The target was a PD(D/E)XK endonuclease domain-containing protein from Tsarbombavirus BCP78.

Target sequence: MMTPIQKGNIGVGMAIGYYTSKGYNVSIPLNDNQDYDLIADINNELKKVQVKTSLATSDNGMYQVYLRTITSSTTGVKKIKNFQDSTVDYLFVATGSGTMYQIPKDVVTQKNQLSLTAKYDCYKVGFMSIS

Starting antibody Fv, each chain numbered sequentially: VH: QVQLQESGPGLVKPSETLSLTCTVSGGSNDDYYYSWIRQPPGKGLEWIGYILYDGSAGYNPSLKSRVTISVDTAKNQFSLNLNSVTAADTAVYYCARFGYGSASSSSDDEESGVWGQGTPVTVSS VL: DIVMTQSPLSLPVTPGEPASMSCRSSQSLLMGEGVSMLDWYLQKPGQSPQLLIYLADIRASGVSDRFSGSGSGTNFTLKISRVEAEDVGVYYCMQRNLTRFTFGPGTKVDIK

Co-folded model of the target and the binder:
Amino acid sequence: MMTPIQKGNIGVGMAIGYYTSKGYNVSIPLNDNQDYDLIADINNELKKVQVKTSLATSDNGMYQVYLRTITSSTTGVKKIKNFQDSTVDYLFVATGSGTMYQIPKDVVTQKNQLSLTAKYDCYKVGFMSIS
Amino acid sequence: QVQLQESGPGLVKPSETLSLTCTVSGGSNDDYYYSWIRQPPGKGLEWIGYILYDGSAGYNPSLKSRVTISVDTAKNQFSLNLNSVTAADTAVYYCARFGYGSASSSSDDEESGVWGQGTPVTVSS
Amino acid sequence: DIVMTQSPLSLPVTPGEPASMSCRSSQSLLMGEGVSMLDWYLQKPGQSPQLLIYLADIRASGVSDRFSGSGSGTNFTLKISRVEAEDVGVYYCMQRNLTRFTFGPGTKVDIK
């Protein structure tokens, strides 16, 4: 059984592989308090990218991307991070089939989660075999 | 205020399909898990499955081979089909709406855990 | 699959006194930011379940401050500081991971 950390590492690895294969430089933040996982230098523009991994489909065959997080502060107050409140340029999604998506932030209108329906086919950017 | 109401036949013959509908008043959206739950007489609650507004569904593994949940966004309804029923499927069936658990004071996310009143279903000849 | 257990299954109580019950999951319910995805419901006789506590320790709107939830990961506790007659019913814990929901078997609370 894959842990949430291992799942996230797969997605970040696939995103790095994608951007590097296109010749784009990738930078990783040293701190873990940002709303993005990497920065890609795309055509001399630095783009903030949040990476999500969806390794399994729902019971009727749709990959699910979970957008909202709930965190506890050191004082016990729970905070909600909504994807739409972030400063990222792209949501990058790595799926269990190996299909990868680069979805502009403004296309994502959901708060909690996104099903990868045919609506997002135009944002597919490639394929990477993960097993 | 969001309200959920179950409807459907209260009696189903063995081997046939149980079909129920839940009507959502007060809107629907992509951010909620619209669920079916059942409770056999004198027993605990059993989650059957959910559907999202965009059509993605998740099912209880013990029922997955017999269950289909669907949504009709034009009618603000979601439905349960349970195939090949037996007497063991006799229960009160609830529909419910679960959120991701937002603590926000924003109004459209705060009504997680809203249930219908339940509809009894008996499987009998 | 995540197995939920509750203890005790039957809890006789005396009005005015505290009550406590537990819920355990076979797997950690922590989501990556340290929040446990565990809710508590009360089903009073003849009624639909009502949400009491969500995310392990947050009281739902309109729920008396006599109810409190605690715990993290795999072990959770619901406490009633002073039991009242209206608290009779079955208390269920429910886990909600991203793909599945599971109820515990329930703790039936009755007046002695």

All structures and outcomes here were predicted by computation, and none was tested experimentally.

The first variant combined heavy p.Asp31Asn, p.Tyr33Leu and p.Ser104Thr. Heavy Asp31 had hydrogen-bonded to the backbone of target Lys111 and Asn112, and heavy Tyr33 to target Gln113; the serine had no stable partner. The variant ranked far worse than the start, which remained the running best. It could not be placed reliably, possibly because two neighboring anchors changed together.

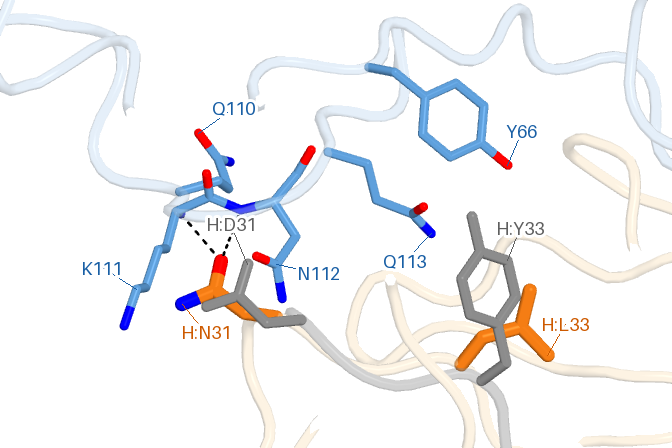
Heavy p.Asp31Asn and p.Tyr33Leu near target Lys111, Asn112 and Gln113, with old side chains gray, new ones orange and target residues blue. In every panel, a dashed line is a polar contact in that particular model; the description keeps to bonds found in a majority of the models.

The second variant carried heavy p.Leu52Thr, p.Ala57Val and p.Gly101Ala. The leucine had rested against target Gln113, the alanine's backbone had bonded to target Asp59 and Asn60, and the glycine had grazed target Ile70. The calculation favored this set, making it the running best. Heavy Val57 kept the backbone bonds and added packing against both partners, while heavy Thr52 and Ala101 made only faint contacts. The extra packing may have helped, as may a new hydrogen bond from heavy Tyr50 to target Gln64.

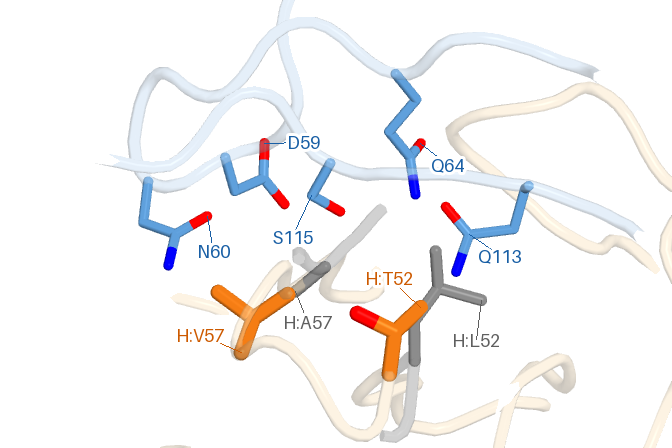
Heavy p.Ala57Val and p.Leu52Thr beside target Asp59, Asn60 and Gln113.

Next came heavy p.Ser56Ala and p.Val57Thr with light p.Leu98Glu. The serine had hydrogen-bonded to target Ser58 and Gln64, the valine had met target Asp59 and Asn60, and the leucine target Tyr66. The ranking hardly moved, and nothing was kept. Heavy Ala56 lost the hydroxyl's bonds, perhaps offset by new ones from heavy Thr57 to target Asn60 and from the light Glu98 backbone to target Tyr66.

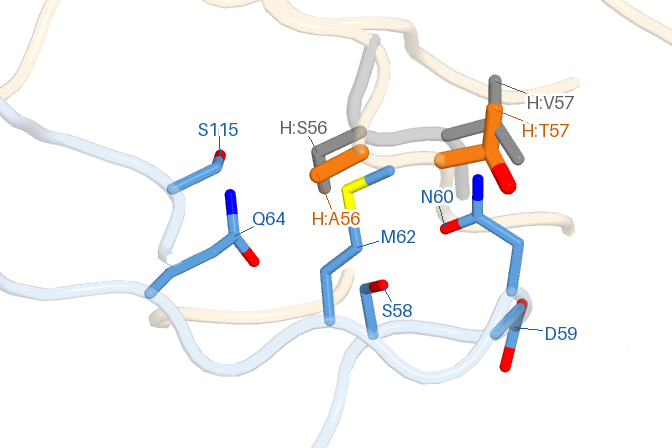
Heavy p.Ser56Ala and p.Val57Thr with target Ser58, Asn60 and Gln64.

Light p.Leu98Glu, beside target Tyr66, returned with heavy p.Asp54Lys, which replaced a hydrogen-bond partner of target Ser115. A large predicted loss followed, without a dependable binding geometry. Since the glutamate had been tolerated before, the likelier cause was putting a long, positive lysine where a short acceptor had fitted.

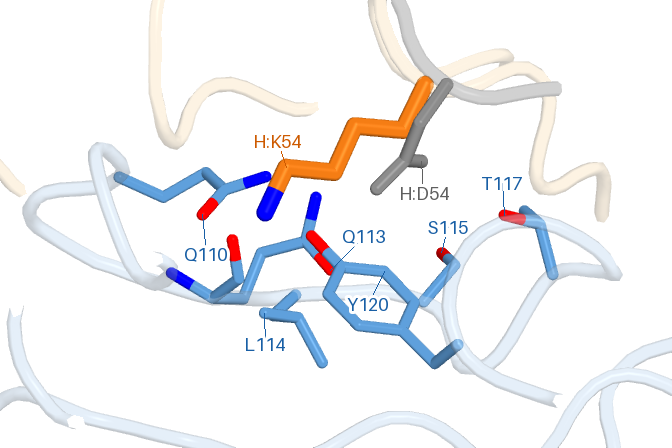
Heavy p.Asp54Lys near target Ser115, with the variant laid onto the earlier design's pose.

Heavy p.Tyr33Leu was then paired with light p.Ile58Val. The tyrosine by now hydrogen-bonded to target Tyr66, and the isoleucine lay against target Lys78. This pair ranked worse. Heavy Leu33 only brushed target Gln113 and light Val58 scarcely reached the lysine, suggesting that both replacements were too short.

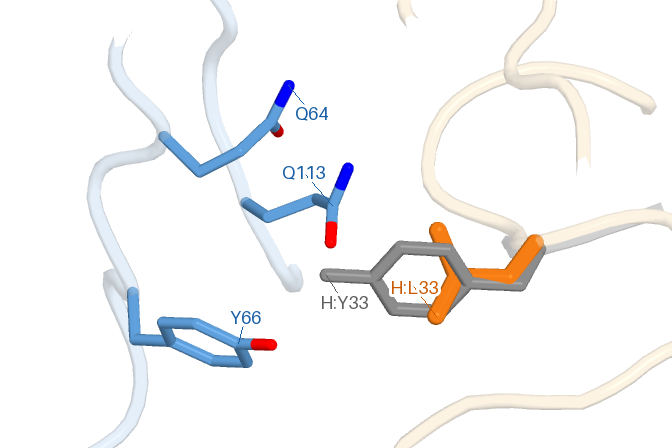
Heavy p.Tyr33Leu among target Gln64, Tyr66 and Gln113.

Another variant joined heavy p.Asp31Lys, p.Tyr100Asp and p.Asp109Ser. Heavy Asp31 had held the target backbone at Lys111 and Asn112, heavy Tyr100 had touched target Tyr66, and heavy Asp109 had no lasting contact. It was disfavored. The binder shifted: heavy Lys31 lay against target Thr109 and Gln110 without the backbone bonds, heavy Asp100 bonded to target Asn112, and heavy Asp54 lost its bonds to target Ser115. Lysine's side chain cannot accept hydrogen bonds, which plausibly contributed.

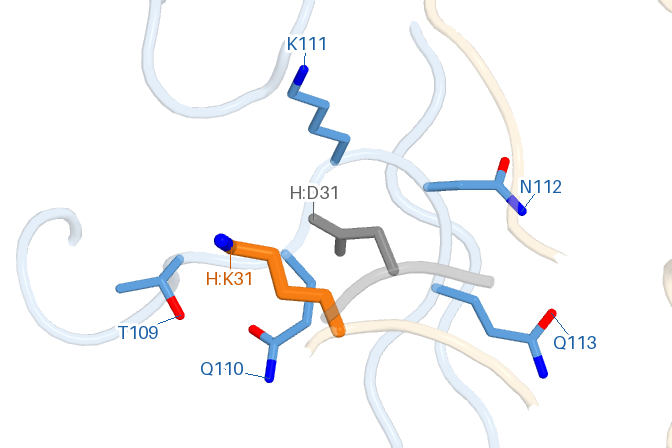
Heavy p.Asp31Lys beside target Thr109 through Gln113.

Heavy p.Ser56Ala reappeared with light p.Glu33Asp. The serine had bonded to target Ser58 and Gln64, and the glutamate had contacted target Thr71. The result was a predicted gain, and both mutations entered the running best. Heavy Ala56 sat against target Met62, a reasonable partner for a methyl group, while light Asp33 skimmed target Thr69 and Ile70. The serine's bonds seemed dispensable, but the contacts did not explain the gain.

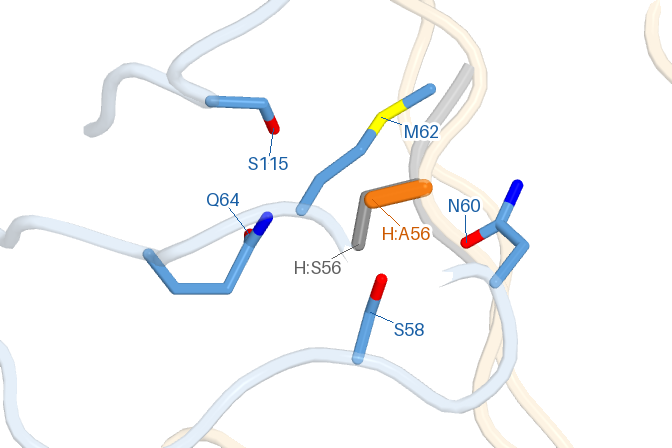
Heavy p.Ser56Ala near target Ser58, Met62 and Gln64.

Heavy p.Tyr33Phe and p.Asp54Ser followed. In the running best, the tyrosine bonded to target Gln64 and touched target Tyr66 and Gln113, while the aspartate contacted target Ser115. The calculation had no clear preference, so neither was adopted. Heavy Phe33 still met target Gln113, and heavy Ser54 hydrogen-bonded to target Ser115. An aromatic ring and a small polar group apparently sufficed.

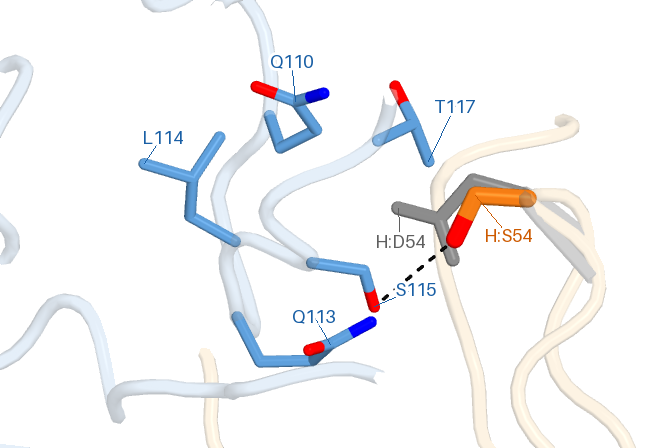
Heavy p.Asp54Ser beside target Gln113 and Ser115.

The next variant contained heavy p.Asp31Ala, p.Tyr32Arg and p.Tyr59Val. The original residues had, respectively, bonded to target Lys111 and Asn112, leaned on target Asn112, and made a backbone bond to target Asp59. It ranked far worse and gave no trustworthy pose. Losing the heavy Asp31 carboxylate was again a plausible cause, though never tested alone.

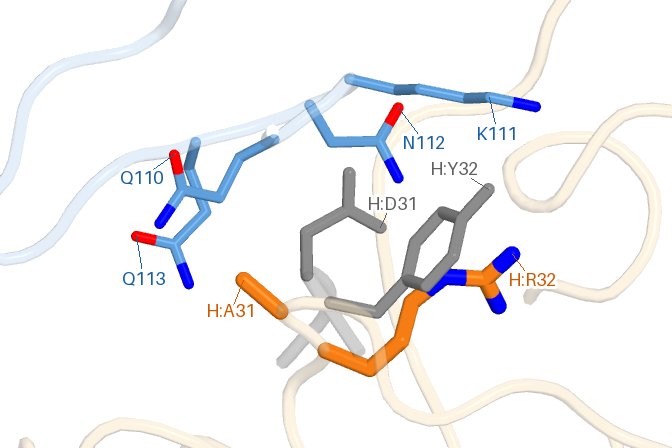
Heavy p.Asp31Ala and p.Tyr32Arg near target Lys111 and Asn112.

The reversion heavy p.Val57Ala came with light p.Leu30Met and p.Ile58Asp, at positions touching target Asn60, Pro4 and Lys78, respectively. The ranking was essentially level, and the running best stood. Heavy Ala57 preserved the backbone bonds, light Met30 left the proline, and light Asp58 formed a salt bridge with the lysine. These changes may have cancelled out.

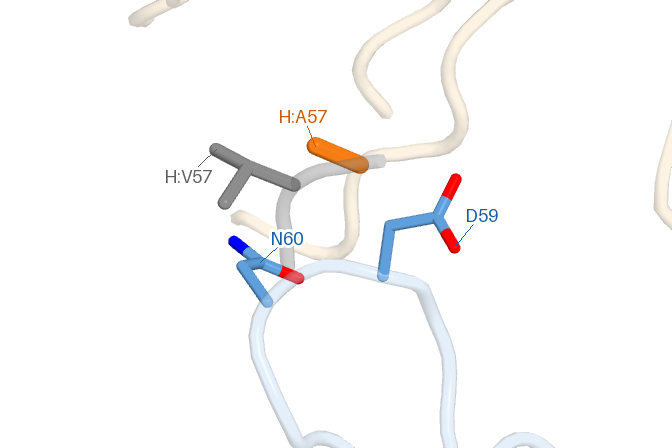
Heavy p.Val57Ala with target Asp59 and Asn60.

Heavy p.Tyr50Met, p.Tyr100Met and p.Ser104Lys were tried together. Heavy Tyr100 had spanned target Tyr66, Arg68, Thr69 and Ile70, whereas the other two made little or no contact. The calculation strongly disfavored them. Heavy Met100 met target Asn112 and Gln113 in a shifted pose, and light Asp57 lost its salt bridge to target Lys78. A flexible chain may have been a poor substitute for the broad ring.

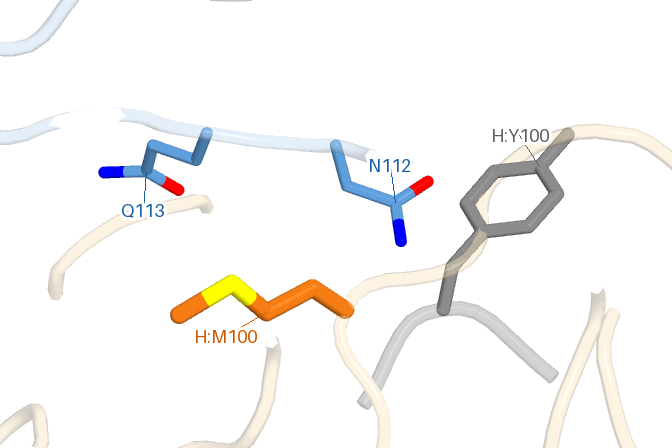
Heavy p.Tyr100Met near target Asn112 and Gln113, with the old binder laid onto the new pose.

Heavy p.Val57Thr and p.Asp108Ser were combined with light p.Arg100Pro. The valine had contacted target Asp59 and Asn60, the aspartate nothing consistently, and the arginine had formed a salt bridge with target Asp59. The predicted loss was large, and the pose uncertain. Threonine had been tolerated earlier, so suspicion fell more on proline, which removed a charge and could have distorted the loop.

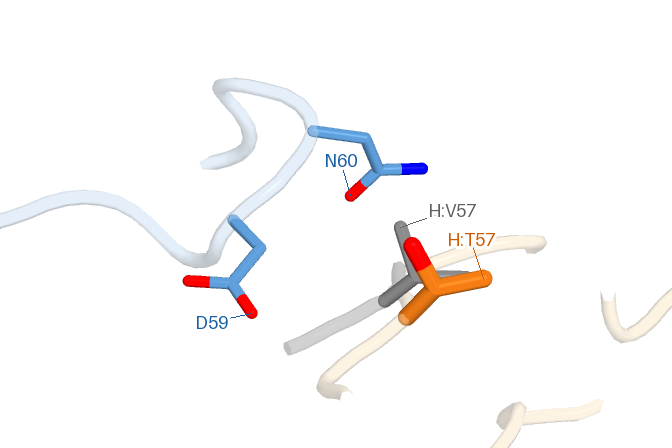
Heavy p.Val57Thr beside target Asp59 and Asn60.

Heavy p.Ser105Thr then accompanied light p.Leu55Trp and p.Arg100Tyr. The serine had lacked a regular partner, the leucine had touched target Ile70, and the arginine had paired with target Asp59. This variant ranked worse. Light Trp55 kept the isoleucine contact, but neither heavy Thr105 nor light Tyr100 engaged the target, pointing again to the missing salt bridge.

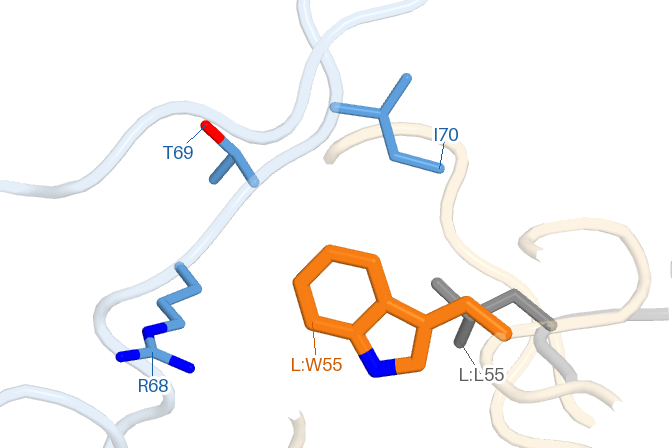
Light p.Leu55Trp near target Arg68, Thr69 and Ile70.

Heavy p.Tyr32Arg, p.Tyr33Asp and p.Tyr100His replaced rings whose partners included target Asn112, Gln64 and Tyr66, respectively. A predicted loss resulted. Heavy Arg32 hardly reached target Asn112, heavy Asp33 bonded to target Gln113, and heavy His100 retained only target Arg68. Polar contacts probably could not make up for the lost aromatic packing.

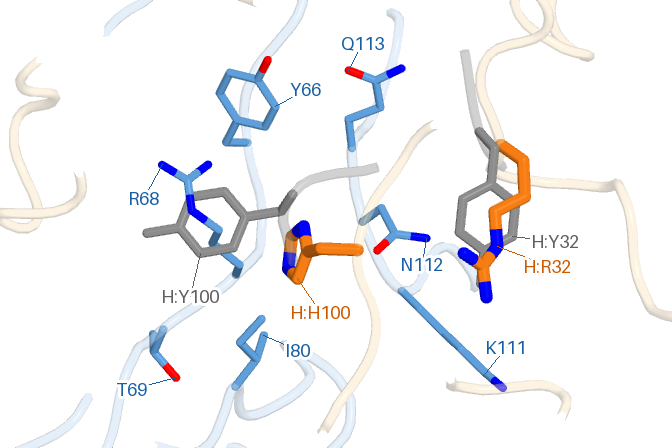
Heavy p.Tyr100His and p.Tyr32Arg with target Tyr66, Arg68 and Asn112.

Heavy p.Asn29Ile and p.Glu110Asp were tried with light p.Arg96Asp. Neither heavy residue had a stable target contact, and the arginine had only grazed target Tyr66. This variant ranked better and became the running best. Light Asp96 hydrogen-bonded to and packed against that tyrosine, while the two heavy replacements stayed unengaged. Elsewhere, light Asp33 gained a salt bridge to target Arg68, and heavy Asp31 a bond to the target Gln113 backbone. A carboxylate suits a tyrosine hydroxyl, but the heavy mutations may also have helped indirectly.

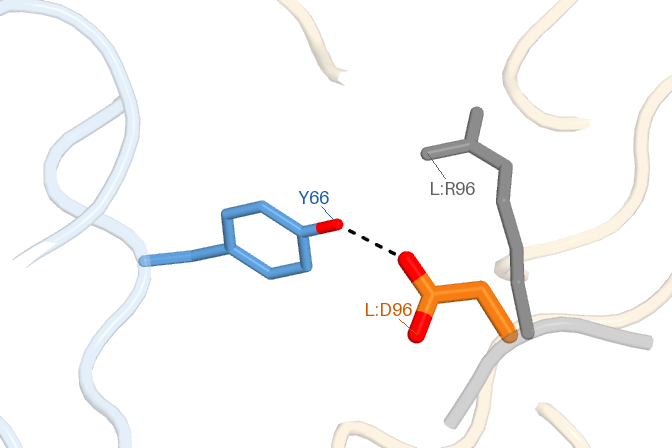
Light p.Arg96Asp beside target Tyr66.

Heavy p.Tyr59Asn came with light p.Leu30Tyr and p.Leu55Phe, at positions contacting target Asp59, Pro4 and Ile80, respectively. The set was strongly disfavored. All three contacts survived, and light Phe55 also reached target Tyr66 and Ile70. However, heavy Asp31 lost its bonds to target Gln113, and light Asp33 its bridge to target Arg68. The bulkier light-chain rings may have disturbed these polar pairings.

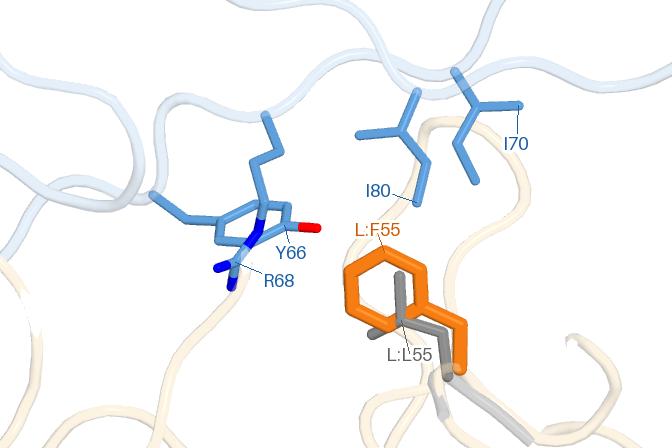
Light p.Leu55Phe among target Tyr66, Arg68, Ile70 and Ile80.

The overall best design ranked far better than the start, with a confidently predicted interface. It carried heavy p.Asn29Ile, p.Leu52Thr, p.Ser56Ala, p.Ala57Val, p.Gly101Ala and p.Glu110Asp, plus light p.Glu33Asp and p.Arg96Asp.

Final sequence: VH: QVQLQESGPGLVKPSETLSLTCTVSGGSIDDYYYSWIRQPPGKGLEWIGYITYDGAVGYNPSLKSRVTISVDTAKNQFSLNLNSVTAADTAVYYCARFGYASASSSSDDDESGVWGQGTPVTVSS VL: DIVMTQSPLSLPVTPGEPASMSCRSSQSLLMGDGVSMLDWYLQKPGQSPQLLIYLADIRASGVSDRFSGSGSGTNFTLKISRVEAEDVGVYYCMQDNLTRFTFGPGTKVDIK

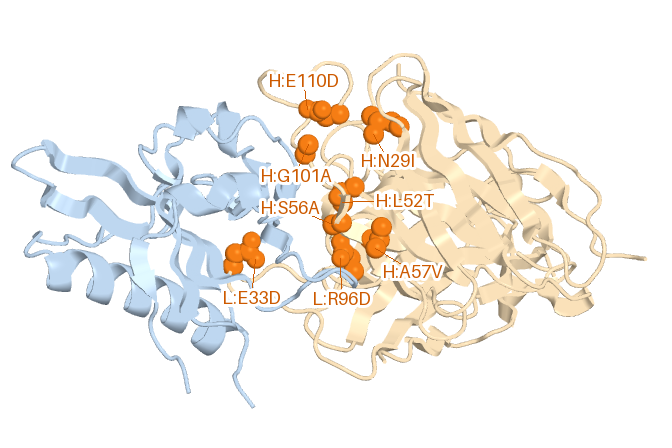
The whole final complex, with the target pale blue, the binder pale orange and side chains that differ from the start as orange spheres.

On the heavy chain, the predictions favored keeping Asp31 against the backbone of target Lys111 to Gln113, aromatic rings at 33 and 100 near target Tyr66, and a short polar residue at 54 for target Ser115. Alanine sufficed at heavy 56. Heavy 57 held target Asp59 and Asn60 mainly through its backbone and tolerated alanine, valine or threonine.

On the light chain, they favored complementary charges, with Asp33 facing target Arg68, Asp57 facing target Lys78 and Arg100 facing target Asp59, along with light Asp96 as a hydrogen-bond partner for target Tyr66.

Disfavored variants replaced heavy Asp31 or light Arg100, put lysine at heavy 54, gave up the six-membered rings at heavy 33 or 100, or enlarged light Leu55 to an aromatic residue. Because mutations always came in groups, each of these single-position preferences remained an inference.